The target is an ABM domain-containing protein from Actinomycetota.

Target sequence: MIAIVSHAWLLDDDPNARADAYSRITADFEAVHATIAGYRGRRLLHGNDDPRHIVNIRFFDRVEDYDELVAHPDYATWIARLSEHIEPRDPQKEILTLLLATDR

Starting nanobody, numbered sequentially along the chain: QVQLQESGGGLVQAGGSLKLSCTASGLTDNPVFMGWFRQIARKKREFVASILSRNGRLNYLDSVKGRFIISRDDAKNTLYLQMNSLKPEDTAVYYCAALEQDREKGYIRLYLYWGQGTQVTVSS

A model of the two together, with the target as the first chain:
Amino acid sequence: MIAIVSHAWLLDDDPNARADAYSRITADFEAVHATIAGYRGRRLLHGNDDPRHIVNIRFFDRVEDYDELVAHPDYATWIARLSEHIEPRDPQKEILTLLLATDR
Amino acid sequence: QVQLQESGGGLVQAGGSLKLSCTASGLTDNPVFMGWFRQIARKKREFVASILSRNGRLNYLDSVKGRFIISRDDAKNTLYLQMNSLKPEDTAVYYCAALEQDREKGYIRLYLYWGQGTQVTVSS
């Protein structure tokens, strides 16, 4: 199982309203992610010290499952909707191996 | 620098046809996909049609199936959308899009490129 970790910074006019919009848009597009059999969920995080900071952590069985998601025609629509709320930056995402998960 | 330029939009009567073109420059040989999206006034941008680079799979919005035909001329780096049996509901700004993925040493970069859009107006 792998994680795809991305960072974004909300536009600074109203970061809390931007974070709420980012979260709702992401929830609306969760059904697209769920079409990918190897998708294992997400954690969408909002910065405590920097209210512009968003961290999106998505879990997949394999990186090929992420590649299949990116090829979904509605994925580009999700990116376009989110881009209205964030500063343009290097679109880098990290690929990490999940070593341990403990749920309560 | 990646550039996408649409052409072929215009005013047409219901039942008519238009063919949209999108010329691309600066793309790699093998983007993830190329496609067409549209924005109807007062609505959000929606998917219309795409070609997946890996296997040539075509995808269509259900409401345009059988009326619209997406195609690509690799020699000209040109994407086409043949729009037949046009309806007033098809009135929108049509955008060409390309999605590229770059993967290097445990990192992924996704680049989504858009053209400027071309207006299609279908009169009743």
């Amino acid at each position: 199982m792998i994680a795809i970790v991305s960072h974004a910074w909300l536009l600074d006019d109203d970061p809390n309203a931007r974070a709420d919009a980012y979260s709702r848009i992401t929830a609306d597009f969760e059904a697209v992610h769920a079409t990918i059999a190897g998708y294992r969920g997400r954690r969408l995080l909002h910065g405590n010290d920097d209210p512009r900071h968003i961290v999106n952590i998505r879990f997949f069985d394999r990186v090929e499952d992420y590649d299949e998601l990116v090829a979904h025609p509605d994925y580009a629509t999700w990116i376009a909707r989110l881009s209205e709320h964030i500063e343009p930056r290097d679109p880098q995402k990290e690929i990490l191996t999940l070593l341990l998960a403990t749920d309560r | 620098q990646v550039q996408l330029q649409e052409s072929g939009g215009g005013l047409v009567q219901a039942g008519g046809s238009l063919k949209l073109s999108c010329t691309a420059s600066g793309l790699t040989d093998n983007p993830v996909f190329m496609g067409w999206f549209r924005q109807i006034a007062r609505k959000k941008r929606e998917f219309v049609a795409s070609i997946l680079s890996r296997n040539g799979r075509l995808n269509y919005l259900d409401s345009v199936k059988g009326r619209f035909i997406i195609s690509r001329d690799d020699a000209k780096n040109t994407l086409y959308l043949q729009m037949n049996s046009l309806k007033p509901e098809d009135t929108a700004v049509y955008y060409c899009a390309a999605l590229e993925q770059d993967r290097e040493k445990g990192y992924i970069r996704l680049y989504l490129y858009w053209g400027q859009g071309t207006q299609v107006t279908v009169s009743s």

All structures and binding changes here come from a computational model's assessment of predicted interfaces, not from measurements.

Q: What does p.Leu52Phe do in the binder's CDR2, where leucine rests against target Ala71?

A: Predicted binding is greatly reduced, and the model cannot place the mutant reliably. The aromatic ring is probably too bulky to sit so close to the target helix.

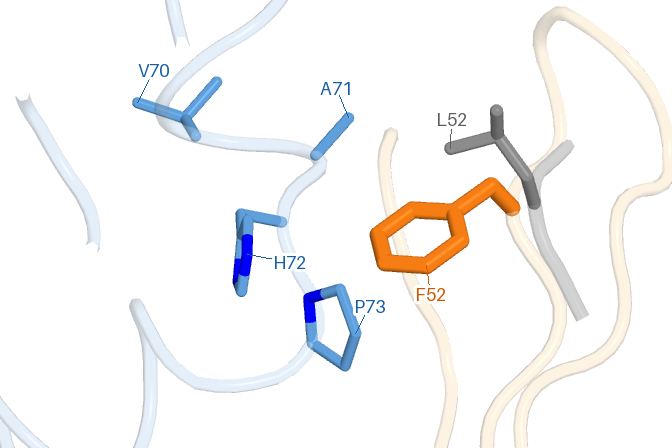
The p.Leu52Phe swap, with the old side chain gray, the new one orange, and target Val70, Ala71, His72 and Pro73 blue. These views use one predicted model apiece and draw its polar contacts as dashes; the text follows the consensus of the predictions, so the two can differ.

Q: In CDR3, binder Arg109 lies along target Asp90, Pro91 and Gln92, salt-bridging the aspartate and hydrogen-bonding the glutamine. What about p.Arg109Asp?

A: It ranks far worse than the starting design. No dependable binding mode emerges, plausibly because a negative charge would now face target Asp90.

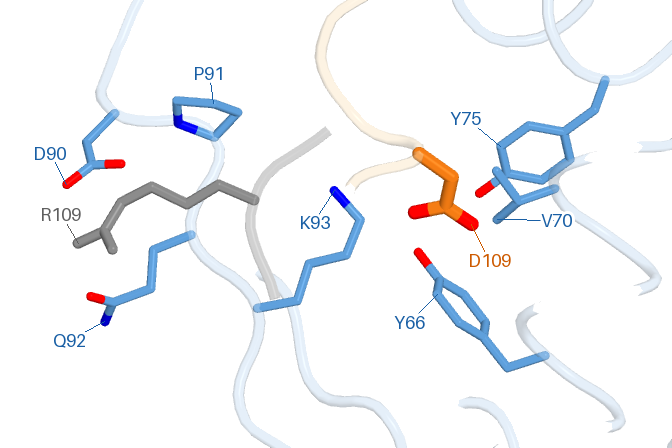
The p.Arg109Asp mutant laid onto the earlier pose, near target Asp90, Pro91 and Gln92.

Q: Binder Ile108 nestles against target Tyr66 and Ile95 and pairs backbones with Lys93. What if it changes along with that arginine, in p.Ile108Trp + p.Arg109Ser?

A: Predicted binding drops sharply, leaving the complex uncertain. Crowding by tryptophan and loss of the salt bridge could each contribute.

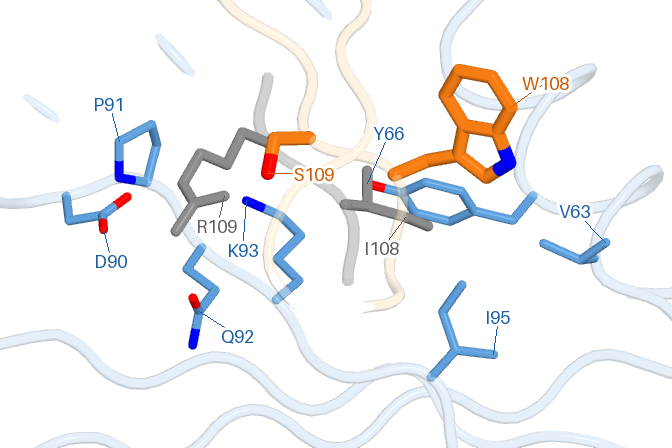
The p.Ile108Trp + p.Arg109Ser mutant on the earlier pose, with target Tyr66, Asp90 and Ile95.

Q: Binder Tyr107 lies against target Gln92 and Glu94. How does p.Tyr107Arg + p.Arg109Ser fare?

A: It ranks worse. Arg107 forms a salt bridge with target Glu94, and binder Phe33 gains contact with target Ala76, but Ser109 only grazes target Pro91 and Gln92. The gains may not cover the loss of Arg109, though neither swap is tested alone.

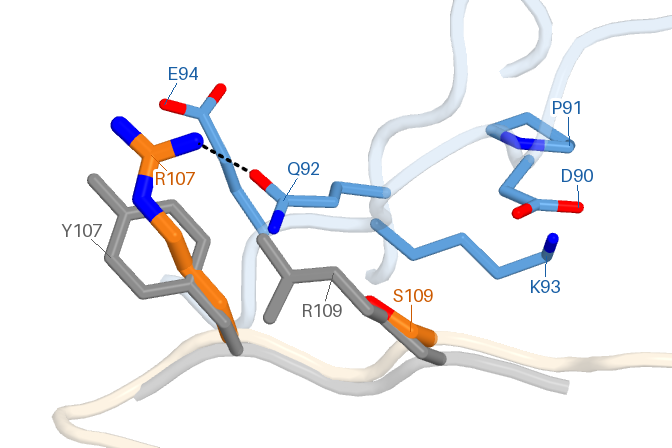
The p.Tyr107Arg + p.Arg109Ser swaps beside target Asp90 through Glu94.

Q: What happens with p.Arg109Lys, which keeps a positive charge opposite target Asp90?

A: Predicted binding is reduced. Lysine retains the salt bridge and touches target Gln92, but loses the hydrogen bond to it and the packing against Pro91. Arginine's broad, flat tip seems to supply more than charge.

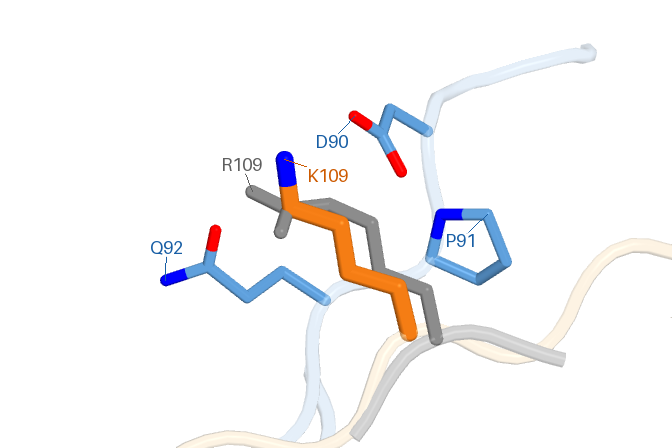
The p.Arg109Lys swap with target Asp90, Pro91 and Gln92.

Q: Binder Gly106 shares a backbone hydrogen bond with target Ile95, while binder Leu110 touches target Val70 and Tyr75. What comes of p.Gly106Ser + p.Leu110Ile?

A: Predicted binding is improved, and this mutant becomes the current lead. Ser106 keeps the backbone bond, and Ile110 keeps target Val70 but not Tyr75. These contacts do not explain the gain, and neither swap can be credited individually.

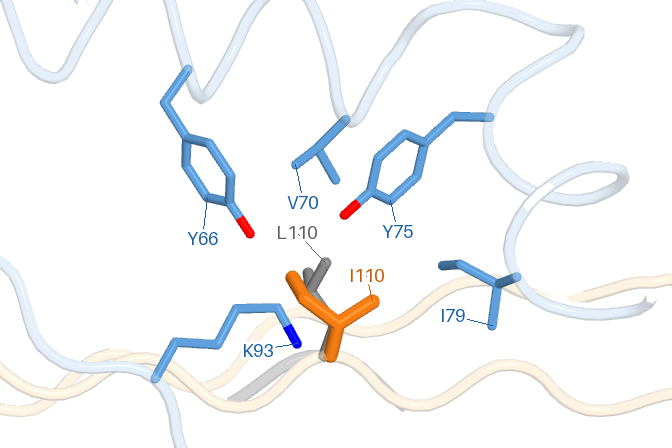
The p.Leu110Ile swap among target Tyr66, Val70, Tyr75 and Lys93.

Q: Binder Leu112 sits against target Ala76 and Ile79. What does p.Leu112Gln do there?

A: The mutant ranks far below the current lead and has no trustworthy placement. A polar amide is probably a poor partner for this hydrophobic stretch of helix.

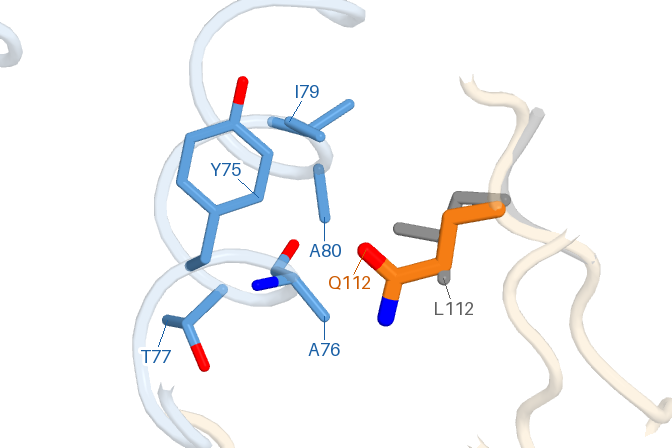
The p.Leu112Gln mutant on the earlier pose, near target Ala76, Ile79 and Ala80.

Q: Binder Gln101 hydrogen-bonds to target Asp67, and binder Ile110 touches target Val70. What follows from p.Gln101Asp + p.Ile110Leu?

A: Predicted binding is strongly reduced. The nanobody docks differently, with Leu110 against target Ala27 and Glu30 and Asp101 lacking a consistent partner. Repulsion from target Asp67 is a plausible cause, since Leu110 was compatible with the original site, but the swaps are not separated here.

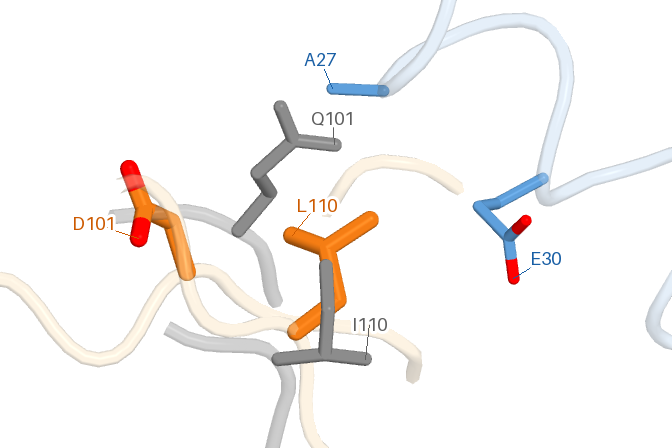
The p.Gln101Asp + p.Ile110Leu swaps, with the old binder laid onto the new pose near target Ala27 and Glu30.

Q: How about p.Ile108Val, which trims the side chain facing target Tyr66 and Ile95?

A: It ranks far worse. Valine keeps those neighbors and the backbone bond to target Lys93, which it now also leans on, while binder Arg109 loses its packing against target Asp90. A looser fit is possible, but the contacts hardly explain so large a drop.

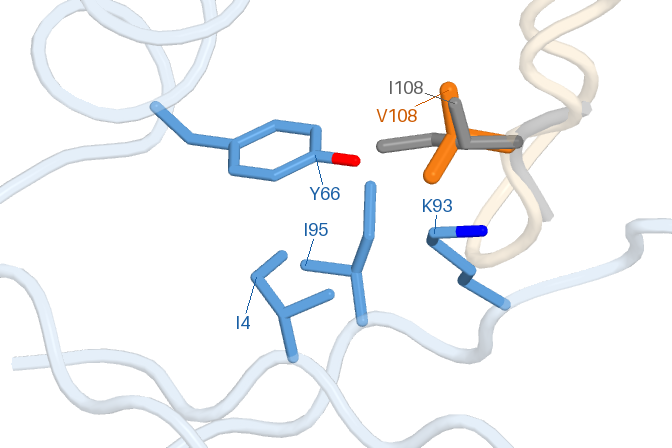
The p.Ile108Val swap among target Ile4, Tyr66, Lys93 and Ile95.

Q: What if p.Tyr107Asn replaces the ring lying over target Gln92 and Glu94?

A: Predicted binding falls steeply. Asparagine touches and hydrogen-bonds to target Gln92 but no longer reaches Glu94. Binder Leu99, Ser106 and Ile110 gain contacts, yet these apparently cannot replace the larger side chain's coverage.

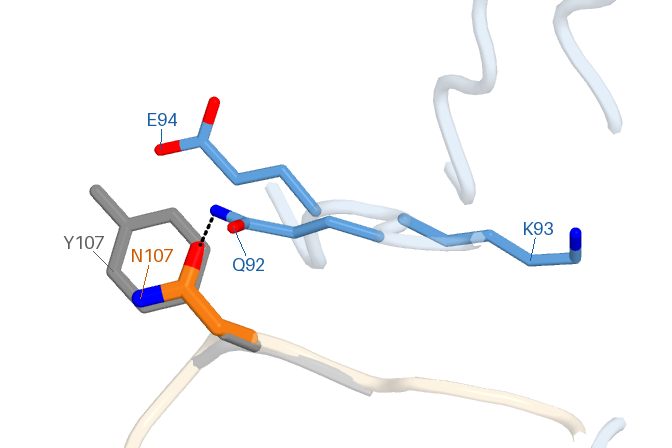
The p.Tyr107Asn swap beside target Gln92, Lys93 and Glu94.

Q: In CDR1, binder Phe33 only brushes target Val70, Ala71, His72 and Ala76. What is the effect of p.Phe33Arg?

A: The mutant ranks better, so the swap joins the current lead. Arg33 hydrogen-bonds to the backbone of target Ala71 and lies against Pro73. Binder Phe47 lets go of that proline, and binder Ile110 reaches target Lys93. Trading a loose contact for a directed bond likely helps.

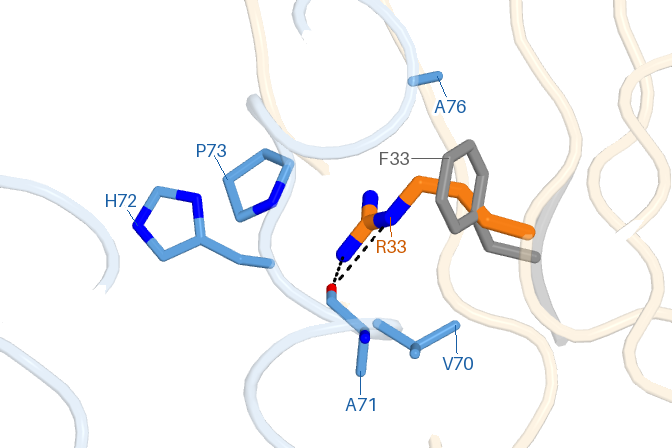
The p.Phe33Arg swap near target Ala71, His72 and Pro73.

Q: Binder Arg103 touches target Val63 and forms a salt bridge with Asp67. Where does p.Arg103Ser land?

A: It ranks far worse, and the model settles on no convincing complex. Serine is short and uncharged, so it presumably gives up both interactions.

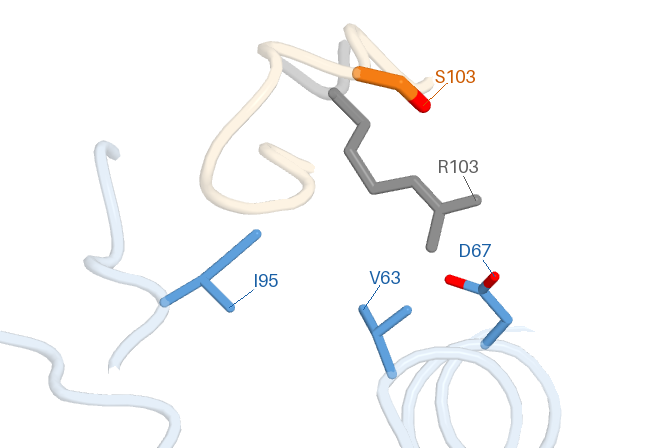
The p.Arg103Ser mutant on the earlier pose, with target Val63, Asp67 and Ile95.

Q: What happens when p.Gln101Leu removes the amide that hydrogen-bonds to target Asp67?

A: Predicted binding is essentially unchanged, and the current lead keeps glutamine. Leucine contacts target Val70 instead, suggesting that hydrophobic contact can offset the lost bond.

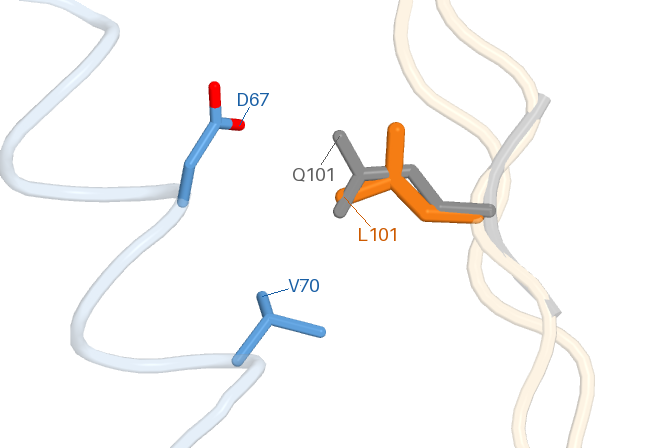
The p.Gln101Leu swap with target Asp67 and Val70.

Q: Binder Leu112 now spans target Ala76, Ile79 and Ala80. How does p.Leu112Val compare?

A: It ranks worse. Valine keeps target Ala76 and Ile79 but misses Ala80. Elsewhere, binder Val32 and Ile110 lose target Val70 and Lys93, respectively, while binder Phe47 regains target Pro73. Position 112 seems to need reach as well as hydrophobicity.

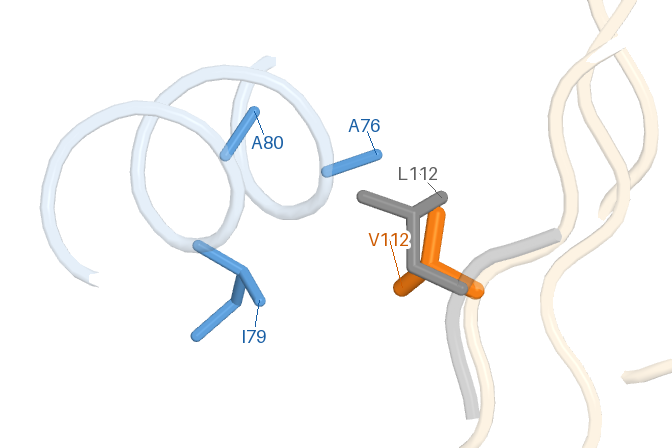
The p.Leu112Val swap against target Ala76, Ile79 and Ala80.

Q: In the current lead, binder Tyr107 rests only on target Gln92. What does p.Tyr107Met bring?

A: Predicted binding is improved, and the swap is carried forward. Methionine contacts both target Gln92 and Glu94. Its long, flexible side chain may settle along their carbon stems better than a rigid ring or a short asparagine.

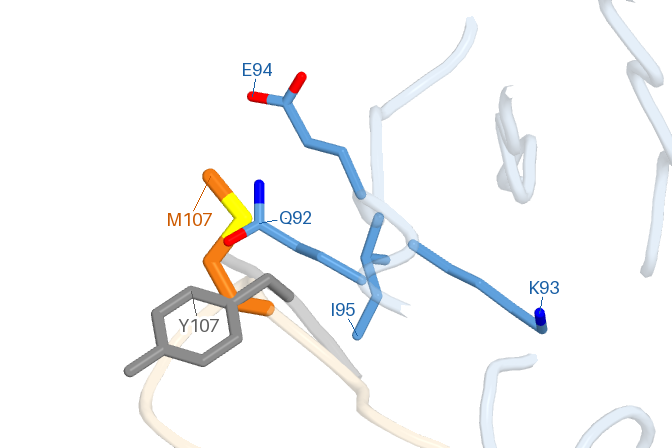
The p.Tyr107Met swap beside target Gln92 through Ile95.

Q: Binder Leu99 sits against target Tyr75. What about p.Leu99Tyr?

A: Predicted binding is much reduced, with no reliable docking arrangement. There may be too little room for the larger ring and its hydroxyl.

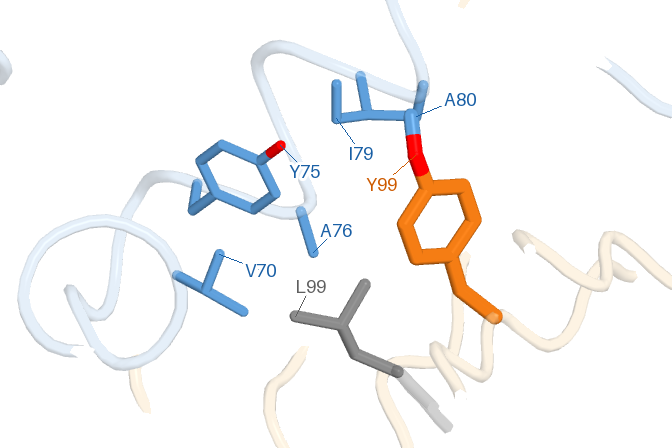
The p.Leu99Tyr swap near target Val70, Tyr75 and Ile79.

Q: What does p.Ile108Trp do by itself, where isoleucine meets target Tyr66 and Ile95?

A: It ranks far worse, and its placement is uncertain even with binder Arg109 intact. Since the smaller valine also fares badly, this site appears closely matched to isoleucine.

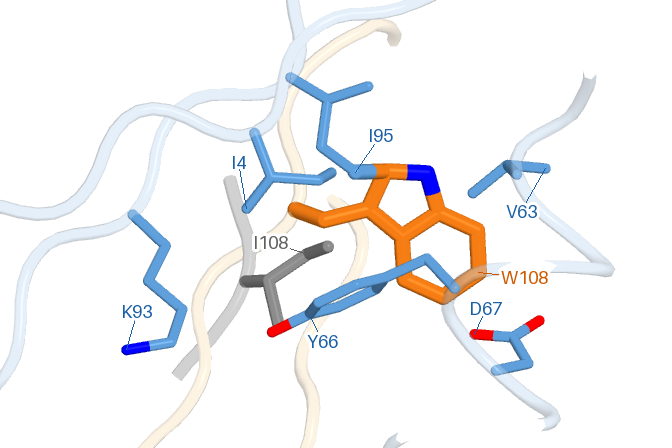
The p.Ile108Trp swap among target Val63, Tyr66, Lys93 and Ile95.

The best design overall carries p.Phe33Arg + p.Gly106Ser + p.Tyr107Met + p.Leu110Ile. It ranks far better than the start, and its interface is predicted with confidence.

Final sequence: QVQLQESGGGLVQAGGSLKLSCTASGLTDNPVRMGWFRQIARKKREFVASILSRNGRLNYLDSVKGRFIISRDDAKNTLYLQMNSLKPEDTAVYYCAALEQDREKSMIRIYLYWGQGTQVTVSS

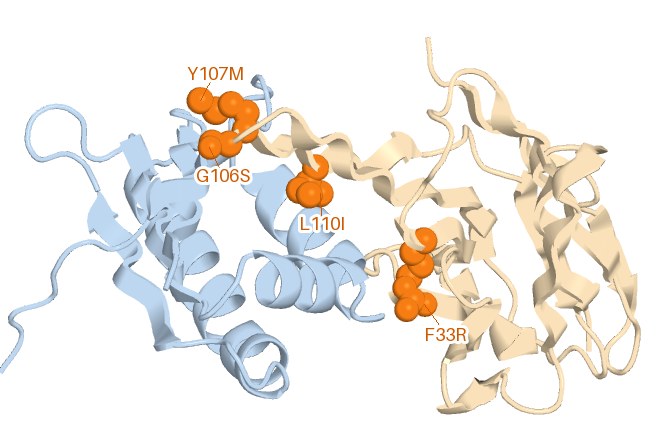
The final complex, with the target pale blue, the binder pale orange and the changed side chains as orange spheres.

The predictions favor a binder whose CDR3 pairs with the target strand, using the backbones of positions 106 and 108 to bond with target Ile95 and Lys93. Along this stretch they prefer flexible methionine at 107, snug isoleucine at 108 and arginine at 109 facing target Asp90. Binder Ser106 and Ile110 are supported only as a pair.

Against the target helices, they favor binder Arg103 opposite target Asp67, binder Arg33 reaching the backbone of target Ala71, and leucines at 99 and 112 covering target Tyr75, Ala76, Ile79 and Ala80. Binder position 101 accepts glutamine or leucine.

In the binder, the predictions argue against acidic side chains near target Asp67 or Asp90, bulky aromatics at 52, 99 or 108, a polar side chain at 112, and short replacements at 103, 107, 108 or 112.